The target, the protein with UniProt accession Q8LAR0: FNDGLLPNGDFELGPRHSDMKGTQVINITAIPNWELSGFVEYIPSGHKQGDMILVVPKGAFAVRLGNEASIKQKISVKKGSYYSITFSAARTCAQDERLNVSVAPHHAVMPIQTVYSSSGWDLYSWAFKAQSDYADIVIHNPGVEEDPACGPLIDGVAMRALFPPRPTNKNILKNGGFEEGPWVLPNISSGVLIPPNSIDDHSPLPGWMVESLKAVKYIDSDHFSVPQGRRAVELVAGKESAVAQVVRTIPGKTYVLSFSVGDASNACAGSMIVEAFAGKDTIKVPYESKGKGGFKRSSLRFVAVSSRTRVMFYSTFYAMRNDDFSSLCGPVIDDVKLLSARRP

The starting design, a 92-residue minibinder: SKVTLRIEFTVPDPETAEKIAEWLKDQIEWLAMLLGLEVEIEVEVRGDTVIVTIKIKGDPEEIEFLIKLLLLWLEDQAAKLGAKVEVEVERE

Predicted complex (target, then binder):
Amino acid sequence: FNDGLLPNGDFELGPRHSDMKGTQVINITAIPNWELSGFVEYIPSGHKQGDMILVVPKGAFAVRLGNEASIKQKISVKKGSYYSITFSAARTCAQDERLNVSVAPHHAVMPIQTVYSSSGWDLYSWAFKAQSDYADIVIHNPGVEEDPACGPLIDGVAMRALFPPRPTNKNILKNGGFEEGPWVLPNISSGVLIPPNSIDDHSPLPGWMVESLKAVKYIDSDHFSVPQGRRAVELVAGKESAVAQVVRTIPGKTYVLSFSVGDASNACAGSMIVEAFAGKDTIKVPYESKGKGGFKRSSLRFVAVSSRTRVMFYSTFYAMRNDDFSSLCGPVIDDVKLLSARRP
Amino acid sequence: SKVTLRIEFTVPDPETAEKIAEWLKDQIEWLAMLLGLEVEIEVEVRGDTVIVTIKIKGDPEEIEFLIKLLLLWLEDQAAKLGAKVEVEVERE
Repeated sequence: FNDGLLPNGDFELGPRHSDMKGTQVINITAIPNWELSGFVEYIPSGHKQGDMILVVPKGAFAVRLGNEASIKQKISVKKGSYYSITFSAARTCAQDERLNVSVAPHHAVMPIQTVYSSSGWDLYSWAFKAQSDYADIVIHNPGVEEDPACGPLIDGVAMRALFPPRPTNKNILKNGGFEEGPWVLPNISSGVLIPPNSIDDHSPLPGWMVESLKAVKYIDSDHFSVPQGRRAVELVAGKESAVAQVVRTIPGKTYVLSFSVGDASNACAGSMIVEAFAGKDTIKVPYESKGKGGFKRSSLRFVAVSSRTRVMFYSTFYAMRNDDFSSLCGPVIDDVKLLSARRP
Repeated sequence: SKVTLRIEFTVPDPETAEKIAEWLKDQIEWLAMLLGLEVEIEVEVRGDTVIVTIKIKGDPEEIEFLIKLLLLWLEDQAAKLGAKVEVEVERE
């Protein structure tokens, strides 16, 4: 498997006319490369659905997963390797909407109810460890509504091999630069959601857990301002946002946690505060954002009290971008290092 | 309202040209039924080039929707296949 869109992952190869009733796809193999079940529609961008006009994020078509609907594709993978799945989704109904993403025996239920981007489309990610040389990737709407067509739109299904970094003798924190993460679609500038409550071996952001109630965003330097390298995390959770990693430390030894706090150049203006934790030690880092990029460096010196120290970054900044007044935004963290220090 | 759309789609090989011609015709017929448009479609494949002529009659807003959608799709296919697309639109 080569990183990027799955075969027909953007659904630009549609069913034949004879396999359609209106927009409903009535043949389970009609969409090339995909196996379907349940109520599935093939939607042209801009097509009117009741009182809604549905515009897809890229290309001309998307798939709508109605009652109990699923799409499935079998992909060659390397047994024992880690992969991330990225896809675009948007809710279409007033009811609670969710998607179950699975590669057996692992799955995650992703609520689609929170809208992070003003378009109504957000990029979701999930990760799995390959148990064999093939992965059956399933995206399923478990919902059952009175309107059988009710359910999320999906587009842009992609996959990327993950190579989780290991700590070094200089930096004991893994993936502190966030350079390892999910596939970022080249033509979409909304960032990629890292889901909340990640299980250790199912995190698309290796080394990091999302410990907030809502997702955080993985952002790239082609579309955003990042403090260092090509990737960063935006703490956008709308109420609270947090990422964490547990690292190995030596009790009694002094360490310095250093990191950057900034903004993504996405019109996210305001008085931000990022709180960094190392165990029970904490520092509050104010950042006055003008939404035009930039960052500052901060650090927290502490003495480890345990062989395992939880490092966490936390923000309660709840704002929308000044340029659309609808997209959620927040402070950016990047370039996180944990180094042992000499005693002063 | 009446619109004639002429699409020239040049692809790397003749087998791909024939497949795209079949697919495009089928998609246009589906969209026409969905949008309540009358279409006459003529497809000619000459080596690496597909020539599709579409005469569209119906509601002007739905015609413009169809044209916009086809242009998006053709741009996507051109990028994926390394193809060249030329489109001419004649409105009456």

Two binder helices faced a site built mostly from target loops, including the stretch from Asp10 to Thr23, with Tyr42, Pro44, Lys48 and Phe61 supplied by strands. Nothing was measured in a lab: every structure and outcome here was a computed prediction.

The first trial was D76H. On the binder's second helix, Asp76 formed a salt bridge with target Lys58 but sat near the target's like-charged Asp10 and Glu12. With this change, the complex was predicted to hold together much as before. His76 hydrogen-bonded to Asp10 and lay against target Glu12, Lys58 and Gly59. Relief from repulsion may have offset the lost salt bridge. The start remained the running best.

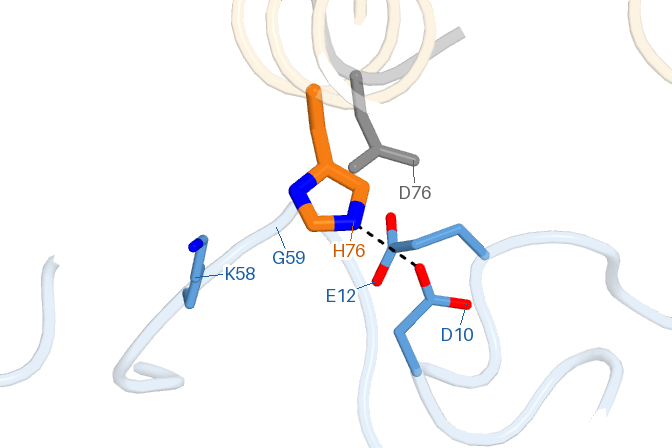
D76H beside target Asp10, Glu12, Lys58 and Gly59, with the old side chain gray, the new one orange and target residues blue. Throughout, dashed lines are the polar contacts of just the one model drawn; a bond that most other predictions lack is treated as absent in the text.

K80M replaced a second-helix lysine that paired with target Asp10. For this binder, predicted association was strongly disfavored relative to the running best. The variant could not be placed reliably on the target, which suggested that the salt bridge, impossible for a neutral methionine, was an important anchor.

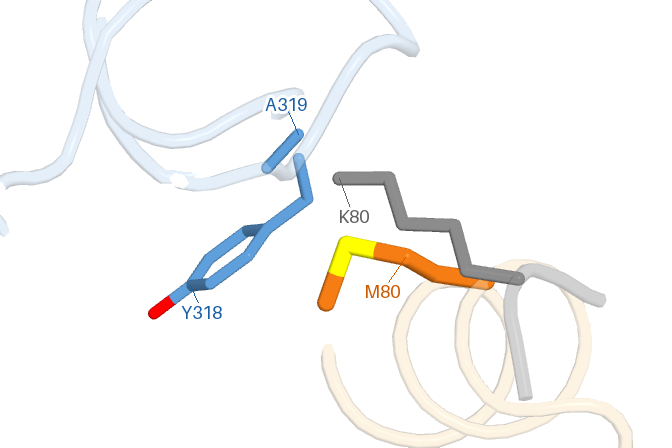
K80M, with the old binder overlaid on the new pose and target Tyr318 and Ala319 drawn.

Q77F altered a glutamine on the same helix that only grazed target Glu12 and Leu13. In modelled binding, the result was near parity with the running best. Phe77 rested against Leu13, but binder Leu34 lost touch with target Pro44, perhaps cancelling any benefit.

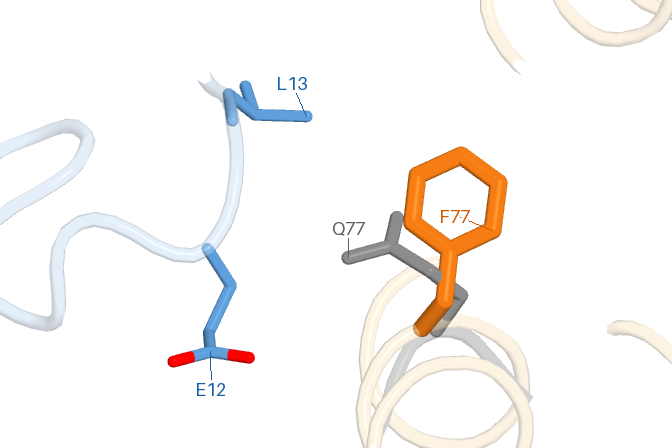
Q77F beside target Glu12 and Leu13.

Q77L put leucine in place of that same lightly engaged glutamine. It was predicted to improve binding and became the running best. Leu77 only brushed target Leu13, while binder Leu31 gained contact with target Phe61 and binder Leu69 lost it. The contacts did not clearly explain the gain, though leucine's preference for helices may have helped.

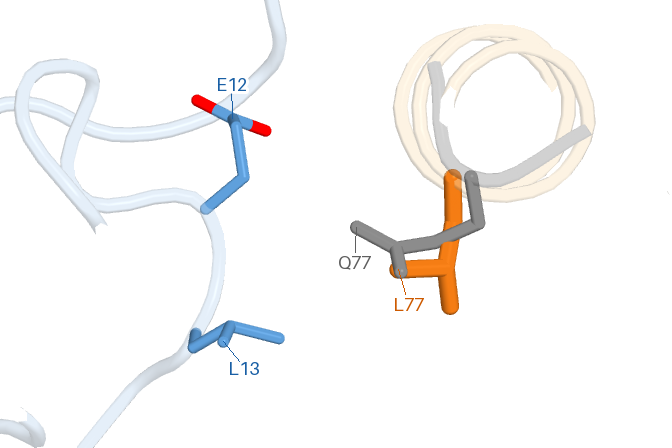
Q77L beside target Glu12 and Leu13.

D26N+W30S changed the first helix. Binder Asp26 touched target Arg16 and hydrogen-bonded to the His17 backbone. Binder Trp30 nestled among target His17, Met20, Thr23, Tyr42, Pro44 and Phe61 and bonded to the Gly22 backbone. Owing to the pair, the modelled complex weakened sharply, leaving no trustworthy arrangement. Losing the large ring was a plausible cause, but this trial could not separate the changes.

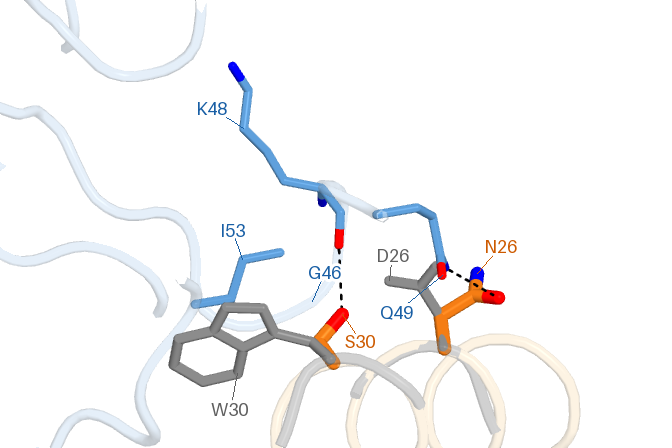
D26N+W30S, with the old binder overlaid on the new pose and target Gly46, Lys48, Gln49 and Ile53 drawn.

M33S+F65L involved both helices: Met33 leaned on target His17, and Phe65 covered target Ser45, Gly46 and His47. Predicted association was on par with the running best. Ser33 hardly reached His17, Leu65 kept only Gly46, and binder Glu62 gained a salt bridge to target Lys48. Neither original side chain seemed essential.

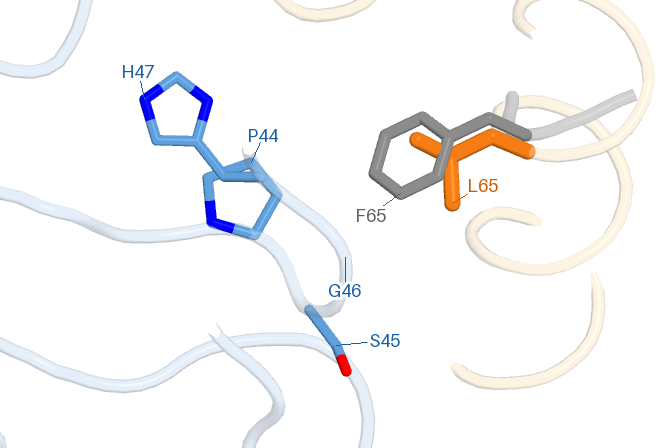
F65L beside target Pro44, Ser45, Gly46 and His47.

W30Y+M33D replaced the nestled tryptophan and the methionine beside target His17. Computed binding came out about level with the running best. Tyr30 touched less of the target but kept His17, Met20 and the bond to the Gly22 backbone, while Asp33 hydrogen-bonded to His17. An aromatic hydrogen-bond donor could apparently stand in for tryptophan, at least alongside Asp33.

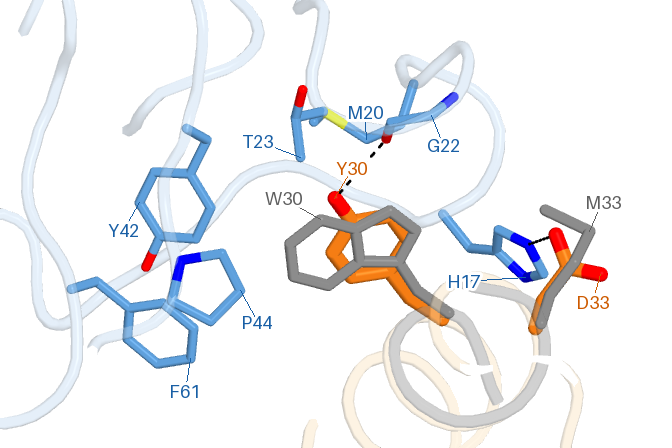
W30Y+M33D among target His17, Met20, Gly22, Thr23, Tyr42, Pro44 and Phe61.

Q27L+M33E exchanged a first-helix glutamine bonded to the backbone of target Pro15, along with the methionine on target His17. The pair was predicted to improve binding slightly and joined Q77L in the running best. Leu27 met target Phe61, and Glu33 hydrogen-bonded to His17 while still lying against it. Either the nonpolar contact or the new bond could have been responsible.

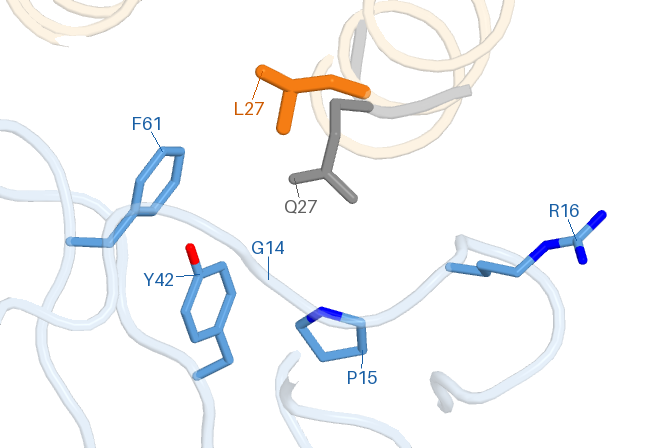
Q27L beside target Gly14, Pro15, Arg16, Tyr42 and Phe61.

W30S was then tried alone, replacing the ring that reached from target His17 to Phe61. As a result, the predicted complex weakened greatly. Ser30 retained only His17, probably leaving the hydrophobic patch uncovered, and the bond to target Gly22 vanished. This change could therefore have sufficed to explain the earlier D26N+W30S result.

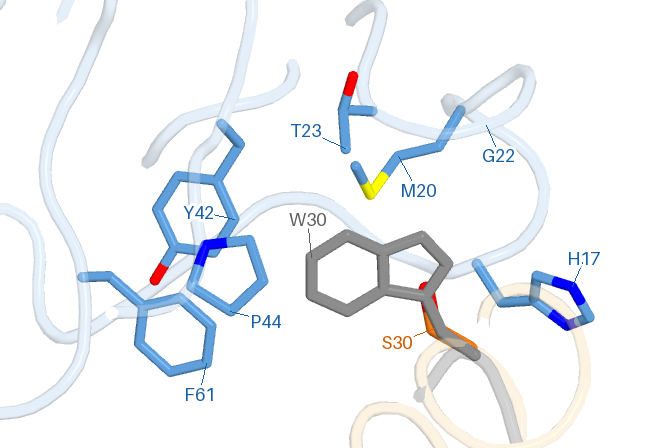
W30S among target His17, Met20, Gly22, Thr23, Tyr42, Pro44 and Phe61.

F65Y added a hydroxyl to the binder ring lying over target Ser45 and Gly46. For this variant, expected association roughly matched the running best. Tyr65 hydrogen-bonded to the backbones of target Ser45 and His47, but binder Trp30 lost contact with target Phe61. The new bonds may have done little more than replace bonds to water.

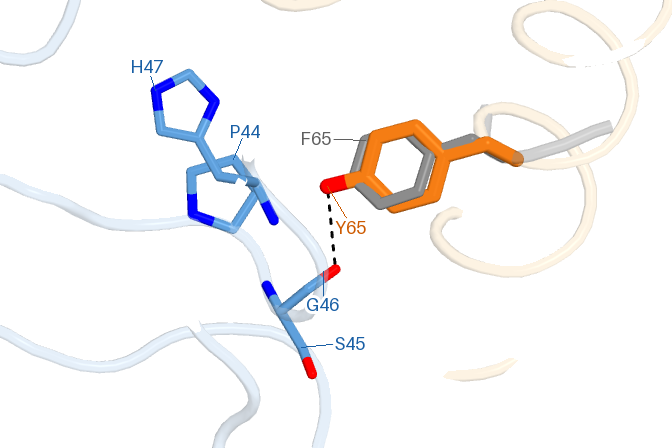
F65Y beside target Pro44, Ser45, Gly46 and His47.

W23F+L69Y changed first-helix Trp23, which touched target Leu13, and second-helix Leu69, which sat against target Pro44, Ala60 and Phe61. The result for modelled binding was a large loss. Phe23 made only glancing contacts, and Tyr69 traded Ala60 and Phe61 for bonds to the target backbone at Ser45 and His47. Tyrosine may have fitted leucine's nonpolar niche poorly, although neither change was tested alone.

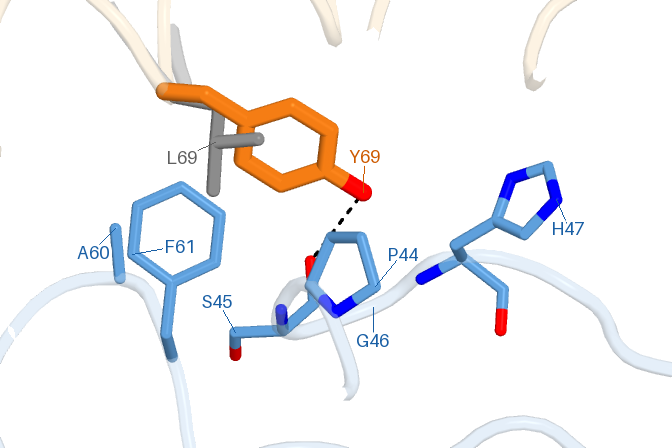
L69Y beside target Pro44, Ser45, Gly46, His47, Ala60 and Phe61.

W23Y+F65T replaced the tryptophan on target Leu13 and the phenylalanine over target Ser45 and Gly46. Together they were predicted to improve binding, and both entered the running best. Tyr23 kept Leu13 and added a hydrogen bond to the backbone of target Gly14, while Thr65 made no lasting contact. That bond offered a plausible explanation, but the smaller residue at 65 may also have let the helices settle.

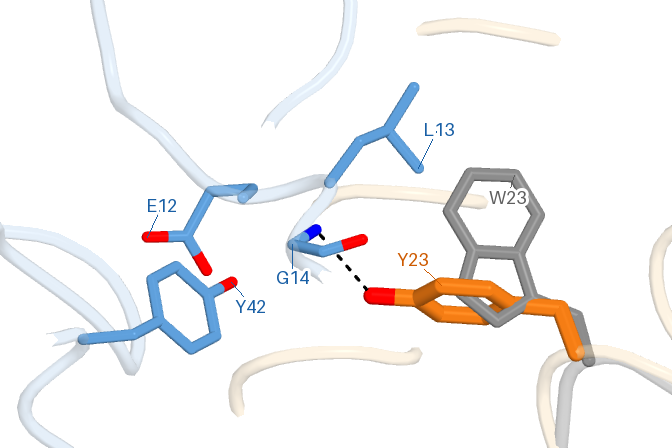
W23Y beside target Glu12, Leu13, Gly14 and Tyr42.

D26S+L69H altered the aspartate against target Arg16 and His17 and the leucine now touching target Pro44, Ser45 and Ala60. With these changes, the computed complex became much weaker. Ser26 kept the bond to the His17 backbone but lost the snug fit, while His69 touched target Pro44, Ala60 and Phe61 and bonded to the Ser45 backbone. Removing an acid near Arg16 or burying a polar ring could each have been costly.

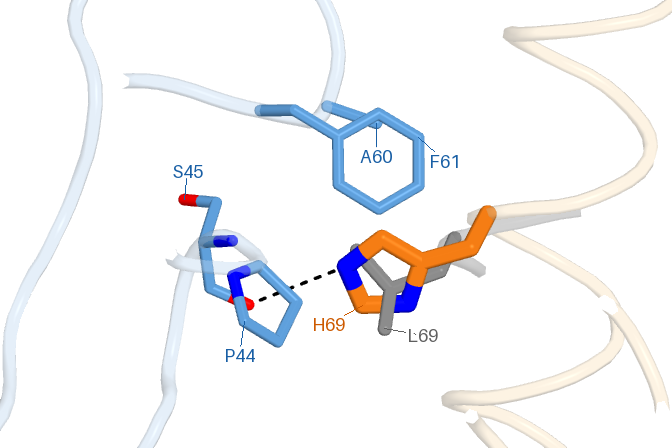
L69H beside target Pro44, Ser45, Ala60 and Phe61.

L34R+E62S changed first-helix Leu34, which lay on target Gly22, Thr23 and Pro44, and second-helix Glu62, which paired with target Lys48. Predicted association was heavily disfavored relative to the running best. Arg34 kept Gly22 and Thr23 but lost Pro44, and Ser62 had no consistent partner. The cause may have been a charge on a nonpolar surface, the missing salt bridge, or both.

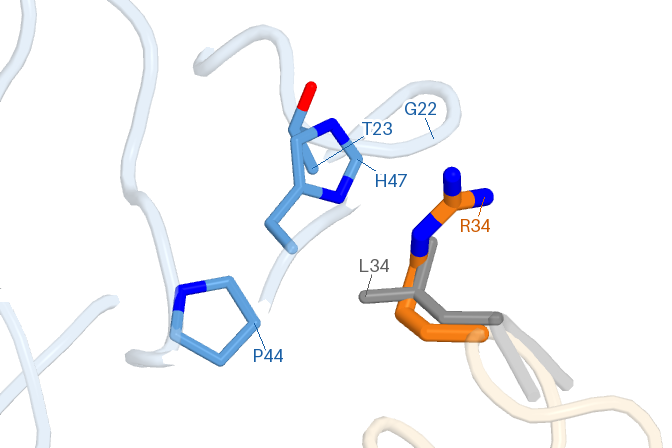
L34R beside target Gly22, Thr23, Pro44 and His47.

The best design overall carried W23Y+Q27L+M33E+F65T+Q77L. Its interface was modelled with confidence, and its predicted binding was far better than that of the start.

Its sequence: SKVTLRIEFTVPDPETAEKIAEYLKDLIEWLAELLGLEVEIEVEVRGDTVIVTIKIKGDPEEIETLIKLLLLWLEDLAAKLGAKVEVEVERE

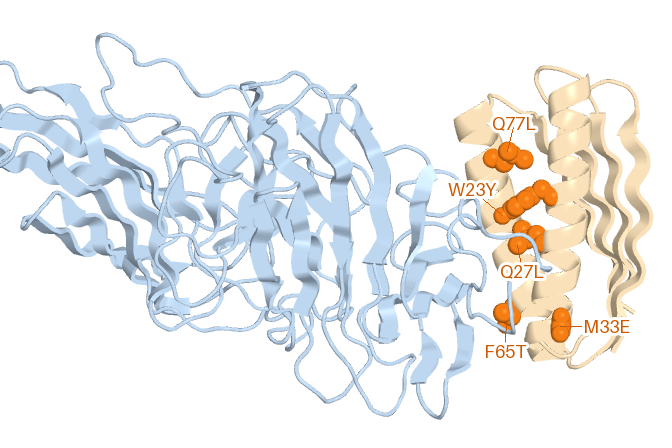
The whole final complex, with the target pale blue, the binder pale orange and side chains that differ from the start as orange spheres.

For this target, the predictions favored a large aromatic at binder position 30, able to cover target His17 and Met20 and donate a hydrogen bond to the Gly22 backbone. Around it, the best design used leucines at 27, 31, 34 and 69, plus Trp73, to cover the target's nonpolar Pro44, Ala60 and Phe61. Leucine was also preferred at 77, despite little direct contact.

Among polar contacts, binder Lys80 opposite target Asp10 had the clearest support. Evidence from paired changes also favored tyrosine at 23 by target Gly14, and acids at 26, 33 and 62 facing target Arg16, His17 and Lys48. Positions 33 and 65 accepted varied side chains, 76 tolerated histidine, and extra hydrogen bonds did not guarantee a gain. The predictions argued against a tiny residue at 30 or losing the lysine at 80 and, less certainly, against bulky polar or charged residues at 34 and 69.